Designing a minibinder against a gls24 homolog

The target was the stress response regulator gls24 homolog from Aerococcaceae, possibly a single domain of it.

Target sequence: MTEDKSIAGKITFDDKVIEKIIARVLEETPGVIAAKGNFVSDLAQRFSNKEVSTDGIDVEVGQEQVAVDLDIIIEYDQDVPEIAEKITQLAYDEIKLATGLDVIEVNVNVADIMSKEEYAKQQADPKE

Starting binder: SLEDELFYARVALREVIRNYAFRIQRAMRSGDKELSDALLAELERRAAAMNREIDDIERRIAQ

Modelled complex:
Amino acid sequence: MTEDKSIAGKITFDDKVIEKIIARVLEETPGVIAAKGNFVSDLAQRFSNKEVSTDGIDVEVGQEQVAVDLDIIIEYDQDVPEIAEKITQLAYDEIKLATGLDVIEVNVNVADIMSKEEYAKQQADPKE
Amino acid sequence: SLEDELFYARVALREVIRNYAFRIQRAMRSGDKELSDALLAELERRAAAMNREIDDIERRIAQ
Repeated sequence: MTEDKSIAGKITFDDKVIEKIIARVLEETPGVIAAKGNFVSDLAQRFSNKEVSTDGIDVEVGQEQVAVDLDIIIEYDQDVPEIAEKITQLAYDEIKLATGLDVIEVNVNVADIMSKEEYAKQQADPKE
Repeated sequence: SLEDELFYARVALREVIRNYAFRIQRAMRSGDKELSDALLAELERRAAAMNREIDDIERRIAQ
């Protein structure tokens, strides 16, 4: 980011904008296959008074802060702490660059492990 | 600010829901229906209380 020019007035960001940035971060992180909603996201929708994303990328956007909850599918033989650290760093950097907001929390749940081939088969025949 | 209070209240609710969801899943996988039902009831009570707090903050912001 170049130094400190700001737009006069108030800029706000819809949750979906932040979710799209995070989706790109996941696509750019080796070892991550996809985000996927699960039981956790189902309960979040059930017990929240506001609409909650159920696709495995869920964010809370404040005036200056962002908190991110992720449910992801990863490939076999991955260093999970390393993946989580990379996601966290990229999310912070990309959101800060695009919006000026600070990511204060990234929670990563590994919802499943499979090969890319297994994932592709599951998407073609989604019976579980 | 009230907007910051709202943000942190919503984050806290998400954390509570996620923690209960993991515990409920473990109880379900172990076949402990009594525990999973108790945890779900407890989550319902806590979420209702936290949502009332969130609703109150939203009303104050709207004033």

Nothing was tested at the bench, and every structure and effect on binding below was predicted by a model.

The first trial made the substitution Arg18Met, which probably left the binder holding the target less tightly, by prediction, than the reference (the best design so far, here the starting binder). Arg18, in the binder's first helix, had rested against target Val40 and Asp69 and formed a salt bridge with Asp71. Methionine stayed against Val40 and Asp69 but had no charge to offer Asp71, a plausible cost on this acidic strand. Arginine was kept.

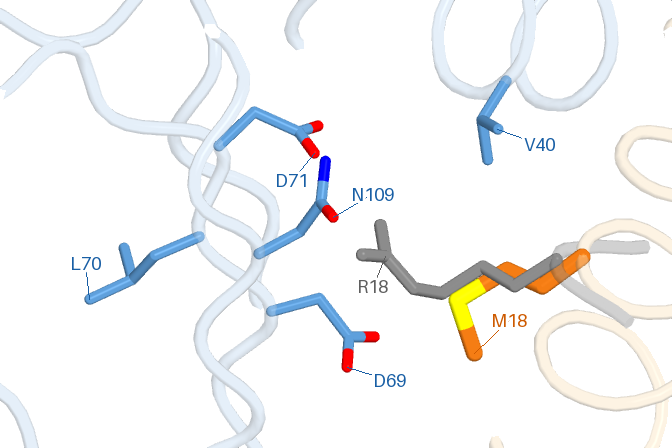
Arg18Met beside target Val40, Asp69 and Asp71, with the old side chain in gray, the new one in orange and target residues in blue. Here and below, any dashes link polar atoms that lie close in one sampled model; the description keeps to bonds found in a majority of the models.

The second trial gave the mutant Ile24Tyr, with predicted binding preserved. Ile24, further along the first helix, had leaned on target Phe39, whereas tyrosine only grazed it. This contact seemed to contribute little, and the reference stood.

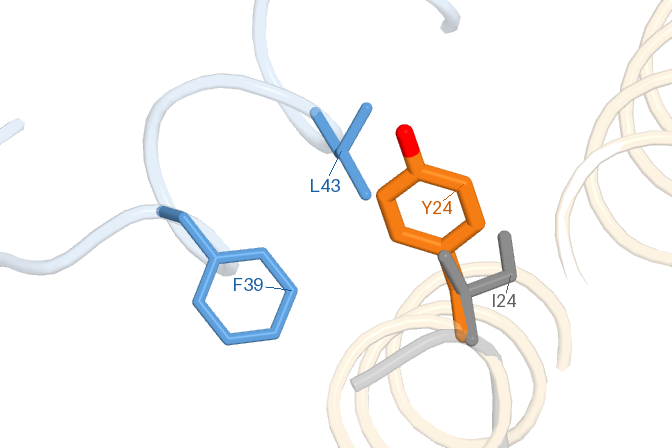
Ile24Tyr with target Phe39 and Leu43.

In the third trial, the Ile24Thr variant was expected to bind on par with the reference. The smaller, more polar threonine still reached target Phe39, while binder Leu40 shifted from target Phe47 to target Leu43. Position 24 thus tolerated quite different side chains, though neither was adopted.

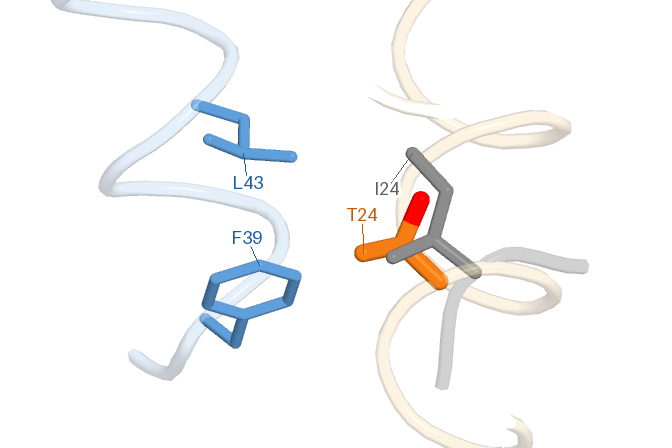
Ile24Thr with target Phe39 and Leu43.

Were the binder to take on Gln25Asn, the fourth trial predicted, binding would be essentially unchanged. The shorter amide touched target Phe39 as glutamine had. Binder Arg18 lost its salt bridge to target Asp71 without evident penalty, a hint that this bridge was not the whole of that arginine's value. Gln25 stayed.

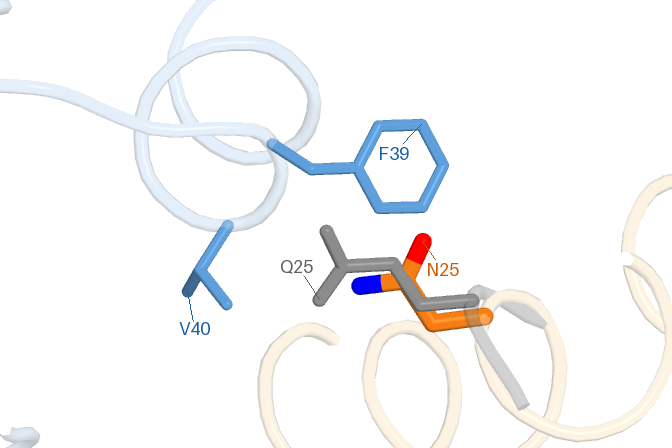
Gln25Asn with target Phe39 and Val40.

Carrying Arg14Lys in the fifth trial, the binder was improved in predicted binding and became the reference. Like the arginine, this first-helix lysine formed salt bridges with target Asp58 and Glu60, hydrogen-bonded to the backbone of Val59 and lay near the like charge of Lys50. A positive group suited this acidic strand, but the unchanged contacts did not explain why lysine did better.

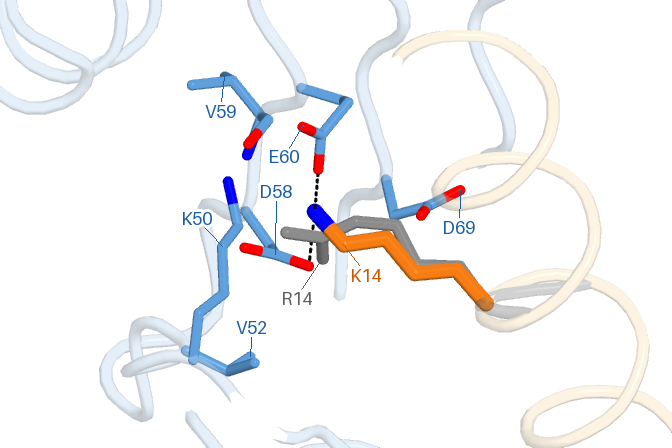
Arg14Lys with target Lys50, Asp58, Val59 and Glu60.

The sixth trial introduced Glu3Trp+Glu15Asn, which probably tightened binding, according to the model. Near the start of the first helix, tryptophan lay against target Gln63, as glutamate had. Binder Glu15 had had no stable partner, but asparagine hydrogen-bonded to target Glu105, while binder Tyr8 lost touch with target Ile104. A neutral amide near a carboxylate made chemical sense, as did a broader surface against Gln63, but neither substitution was tried alone. Both were carried forward.

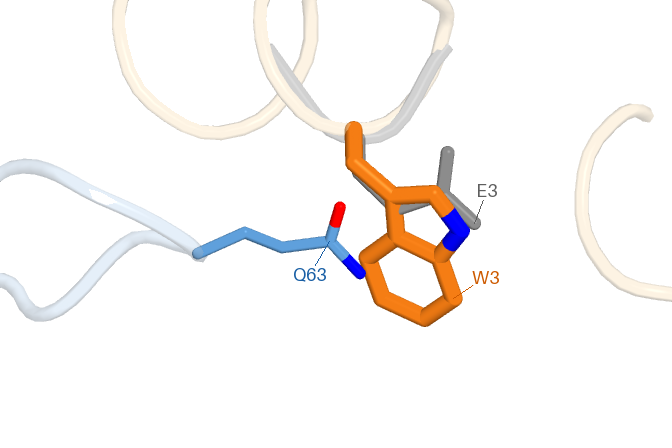
Glu3Trp with target Gln63.

The seventh trial gave the mutant Arg10Ile, with predicted binding enhanced. Binder Arg10 had formed a salt bridge with target Glu60, but had also brought its positive charge close to target Lys50. Isoleucine stayed against both residues without either charge interaction, so relief of repulsion may have outweighed the lost bridge. Binder Leu13 and Ile17 also settled against target Ser48, and Asn15 gained a hydrogen bond to target Asn107, although binder Ala21 left target Phe39. This design became the reference.

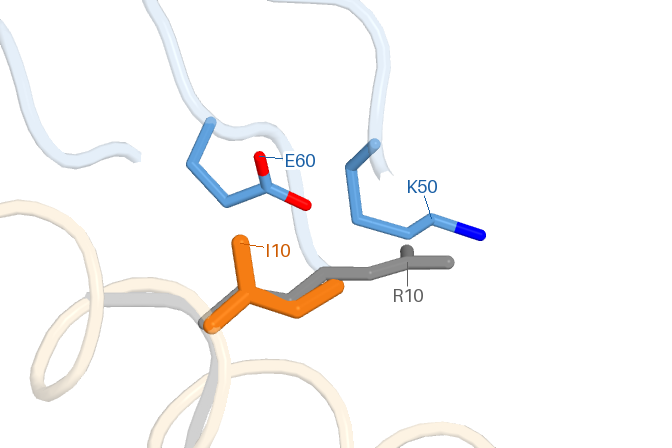
Arg10Ile with target Lys50 and Glu60.

In the eighth trial, the Ile10Met variant was expected to bind about as well as the reference. Methionine covered target Lys50 and Glu60 just as isoleucine had, although binder Ile17 slipped off target Ser48. An uncharged, hydrophobic side chain apparently mattered more here than its exact shape. Isoleucine was retained.

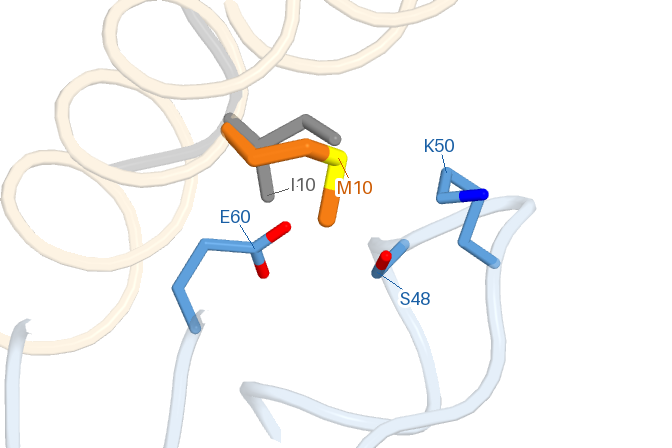
Ile10Met with target Ser48, Lys50 and Glu60.

Were the binder to take on Leu43Tyr, as in the ninth trial, the predicted result would be a large loss of binding. The binder's Leu43, in its second helix, had touched the target's own Leu43 and Phe47. Tyrosine reached only Phe47, and the first helix suffered too: binder Leu13 left target Ser48, Ile17 left Phe47 and Arg18 left Val40. The bulky ring may have disturbed the fit of both helices, and leucine stayed.

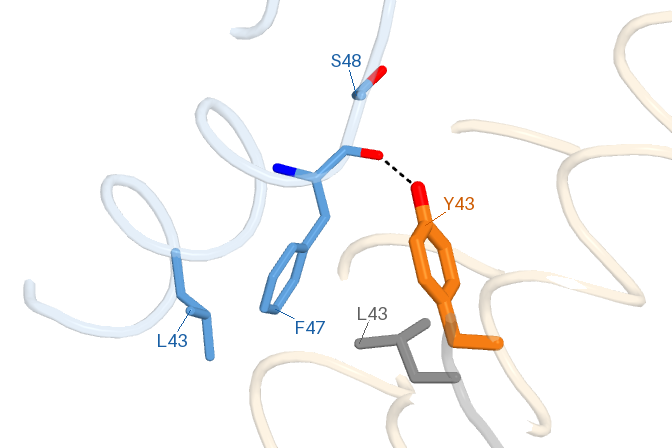
Binder Leu43Tyr with target Leu43, Phe47 and Ser48.

Carrying Leu13Phe+Glu58Asp in the tenth trial, the binder was impaired in predicted binding. Phenylalanine in the first helix kept leucine's contact with target Ser48 and added Phe47, but binder Ile17 lost Ser48. In the second helix, the shorter aspartate maintained glutamate's salt bridge to target Lys50. Crowding by the ring was one possible cause, though the effects could not be separated. Neither substitution was kept.

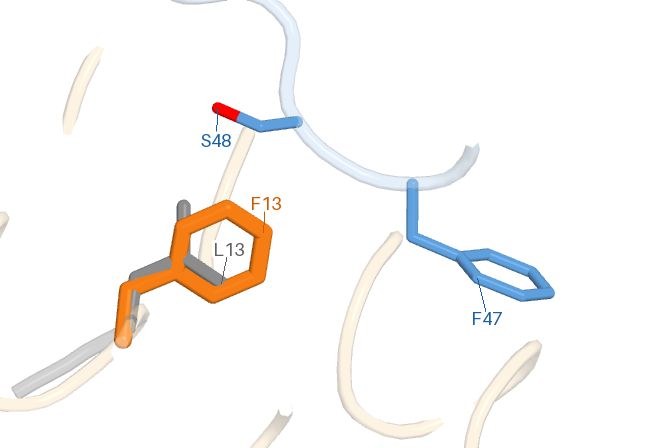
Leu13Phe with target Phe47 and Ser48.

The eleventh trial made Arg18Thr, which probably left the binder holding the target far less tightly, as modelled. Threonine touched target Val40 but fell short of arginine's other partners, Asp69 and Asp71. Binder Lys14 also lost its hydrogen bond to the target's Val59 backbone, and binder Met28 left target Phe39. Both length and charge seemed to be missed, and the substitution was dropped.

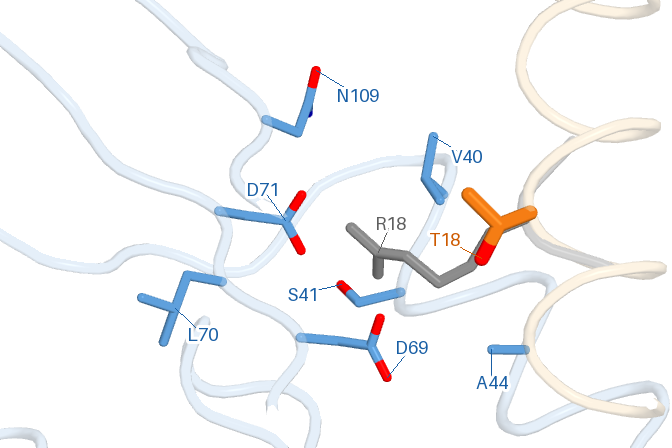
Arg18Thr with target Val40, Asp69 and Asp71.

The twelfth trial gave the mutant Arg18Phe, with predicted binding greatly diminished. The ring likewise kept only target Val40, the bond from binder Lys14 to target Val59 again disappeared, and binder Ile17 left target Ser48. Bulk alone was no replacement for arginine, which stayed. The milder loss with methionine, albeit in an earlier design, suggested that a long, flexible chain reaching target Asp69 supplied part of the benefit and positive charge added to it.

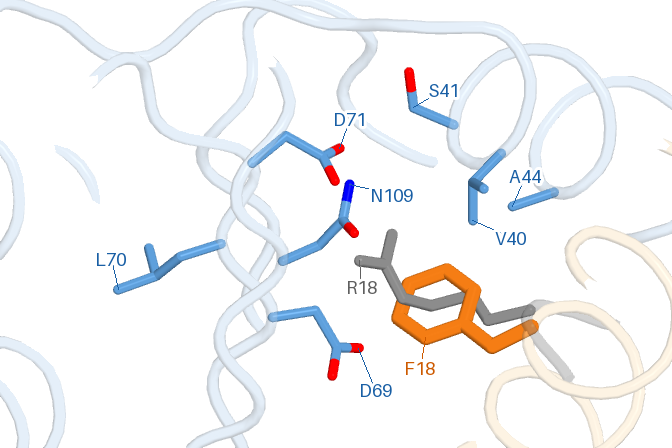
Arg18Phe with target Val40, Asp69 and Asp71.

In the thirteenth trial, the Lys14Arg variant was expected to bind more weakly than the reference. Arginine kept lysine's bonds to target Asp58, Val59 and Glu60, lay closely along those residues, and added a salt bridge to Asp69 and a hydrogen bond to the Asp58 backbone. Binder Phe7 gained target Ala67, while binder Ile17 lost target Ser48. The richer contacts did not explain the result, but it agreed with the fifth trial, and lysine remained.

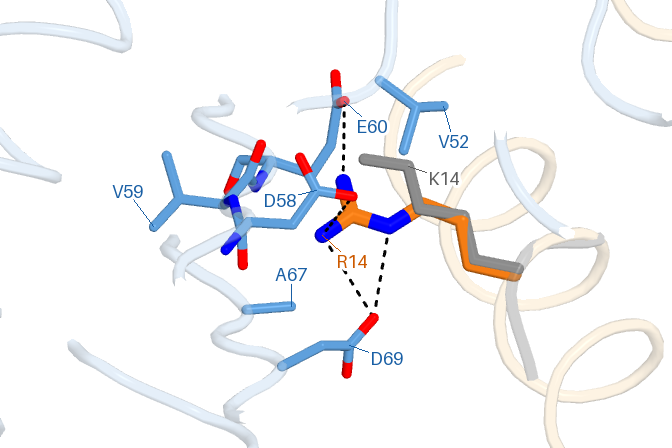
Lys14Arg with target Asp58, Val59, Glu60 and Asp69.

Were the binder to take on Glu44Val, the fourteenth trial predicted, there would be no real change in binding. Glutamate and valine at this second-helix position both lay against target Phe47. The contact presumably needed only side-chain carbon atoms, with the charge playing little part. The reference was unchanged.

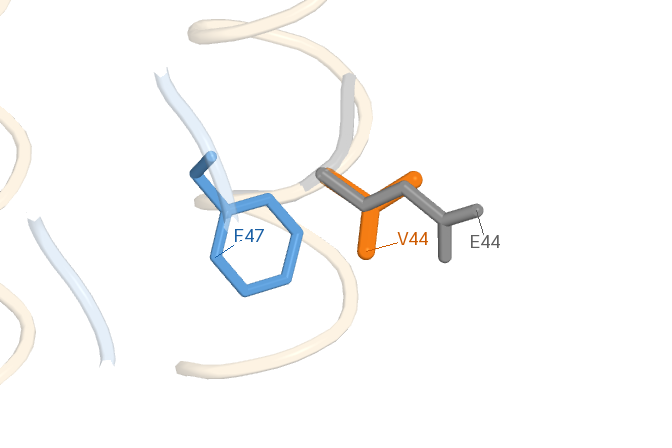
Glu44Val with target Phe47.

Carrying Phe7Leu+Leu43Met in the fifteenth trial, the binder was severely impaired in predicted binding. Phe7, early in the first helix, had spread across target Glu60, Val61, Gly62, Gln65, Val66 and Ile104; leucine reached only Glu60, Gly62 and Gln65. Methionine kept the old contacts with target Leu43 and Phe47. Binder Asp4 and Lys14 lost their hydrogen bonds to target Gln65 and Val59, respectively, and binder Ala47 left target Phe47. Losing the broad ring looked the likelier cause, but the pairing left that unproven. Both substitutions were discarded.

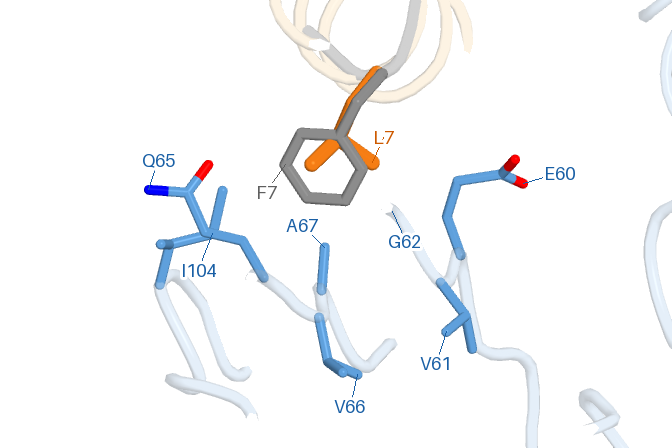
Phe7Leu with target Glu60, Val61, Gly62, Gln65, Val66 and Ile104.

The sixteenth trial made Leu13Tyr, which probably loosened binding, going by the prediction. Tyrosine kept leucine's contact with target Ser48 and formed a hydrogen bond to the backbone of Phe47. However, binder Asn51, in the second helix, lost its bonds to the backbone of target Phe47 and Asn49. The ring may have displaced a useful neighbor, consistent with the loss seen when phenylalanine occupied this position. Leucine was kept.

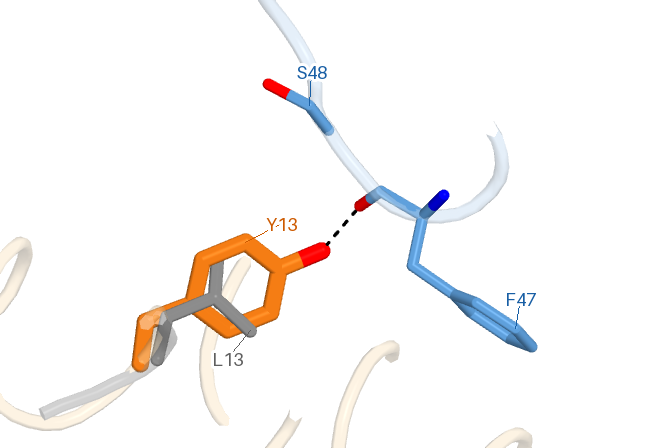
Leu13Tyr with target Phe47 and Ser48.

The seventeenth trial gave the mutant Ala21Gly, with predicted binding preserved. The methyl group of this first-helix alanine had nestled against target Val40 and Leu43, whereas glycine merely brushed them and Phe39. The methyl apparently added little, but removing it brought no gain, so alanine stayed.

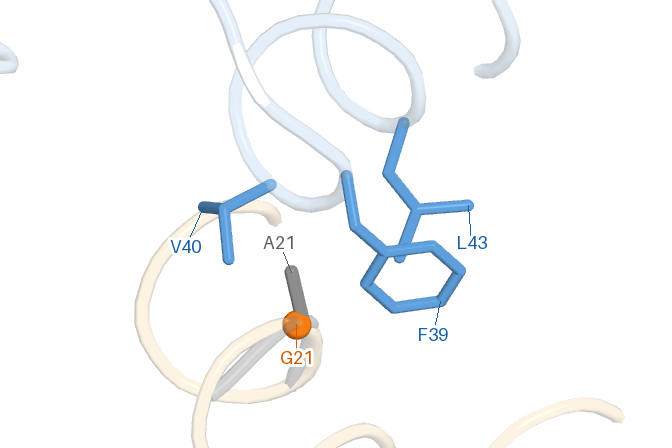
Ala21Gly with target Phe39, Val40 and Leu43.

In the eighteenth trial, the Ile17Lys variant was expected to bind far more weakly than the reference. Binder Ile17 had sat among target Leu43, Ala44, Phe47 and Ser48. Lysine kept Ala44 and Phe47, even hydrogen-bonding to the Phe47 backbone, but gave up the others. Binder Ile10 left target Lys50, Leu13 left Ser48, and Asn51 lost its bond to the Asn49 backbone. Placing a charge in this largely nonpolar patch was presumably costly, and isoleucine remained.

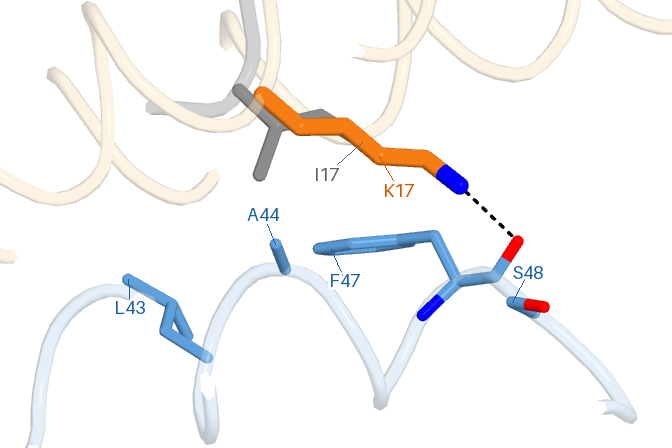
Ile17Lys with target Leu43, Ala44, Phe47 and Ser48.

Were the binder to take on Ala21Lys, as in the nineteenth trial, the predicted result would be a steep loss of binding. Lysine kept target Val40 and formed a salt bridge with Asp71, but abandoned target Leu43. Binder Arg18 and Phe22 both lost target Val40, and binder Ile24 lost target Phe39. Since glycine had been tolerated, the site seemed to need a small residue, and a new salt bridge did not repay the disturbed packing. The substitution was not adopted.

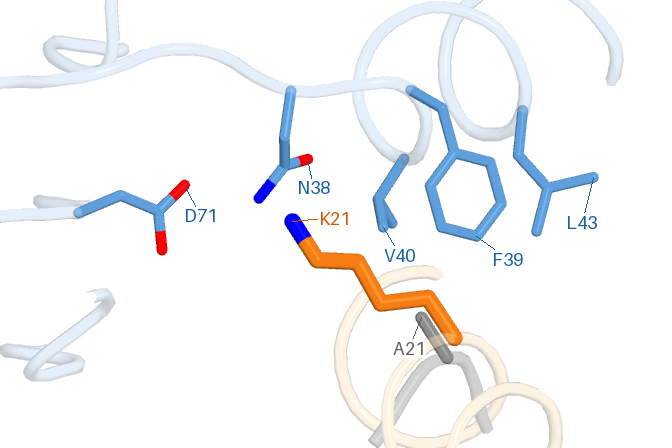
Ala21Lys with target Phe39, Val40, Leu43 and Asp71.

The best design overall was therefore the one from the seventh trial, carrying Glu3Trp+Arg10Ile+Arg14Lys+Glu15Asn. It was predicted to bind far better than the starting binder, through a confidently modelled interface.

Final binder: SLWDELFYAIVALKNVIRNYAFRIQRAMRSGDKELSDALLAELERRAAAMNREIDDIERRIAQ

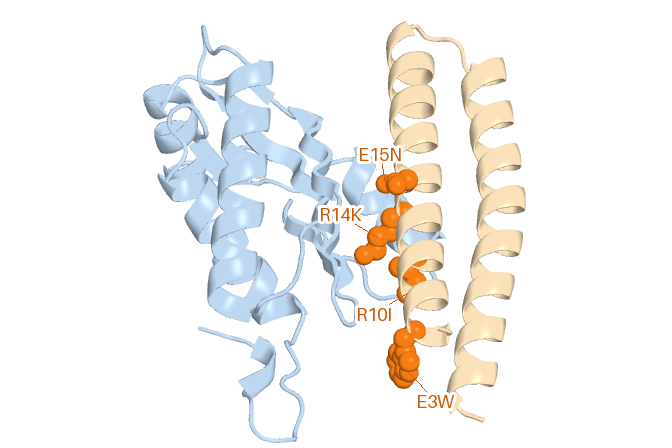
The whole final complex, with the target in pale blue, the binder in pale orange and side chains that differ from the start as orange spheres.

Along the target's acidic strands, the predictions favored well-placed positive charges on the binder: lysine rather than arginine at 14, facing Asp58 and Glu60, and arginine at 18, reaching Asp69 and Asp71. Near target Lys50, they preferred an uncharged isoleucine or methionine at binder position 10. Binder Phe7 appeared worth keeping for its broad contact, and Trp3 and Asn15 were favored together, although the evidence for these came only from paired substitutions.

Against the target's helical patch from Val40 to Phe47 and the adjoining Ser48, the predictions favored aliphatic binder residues, with isoleucine at 17 and leucine at 13 and 43, and a small residue at 21. Binder positions 24, 25 and 44 tolerated the changes tried. The things to avoid were aromatic rings at 13 and 18, tyrosine at 43, lysine at 17 or 21, and loss of length or charge at 18. An added hydrogen bond or salt bridge was no guarantee of better predicted binding, especially when neighboring contacts gave way.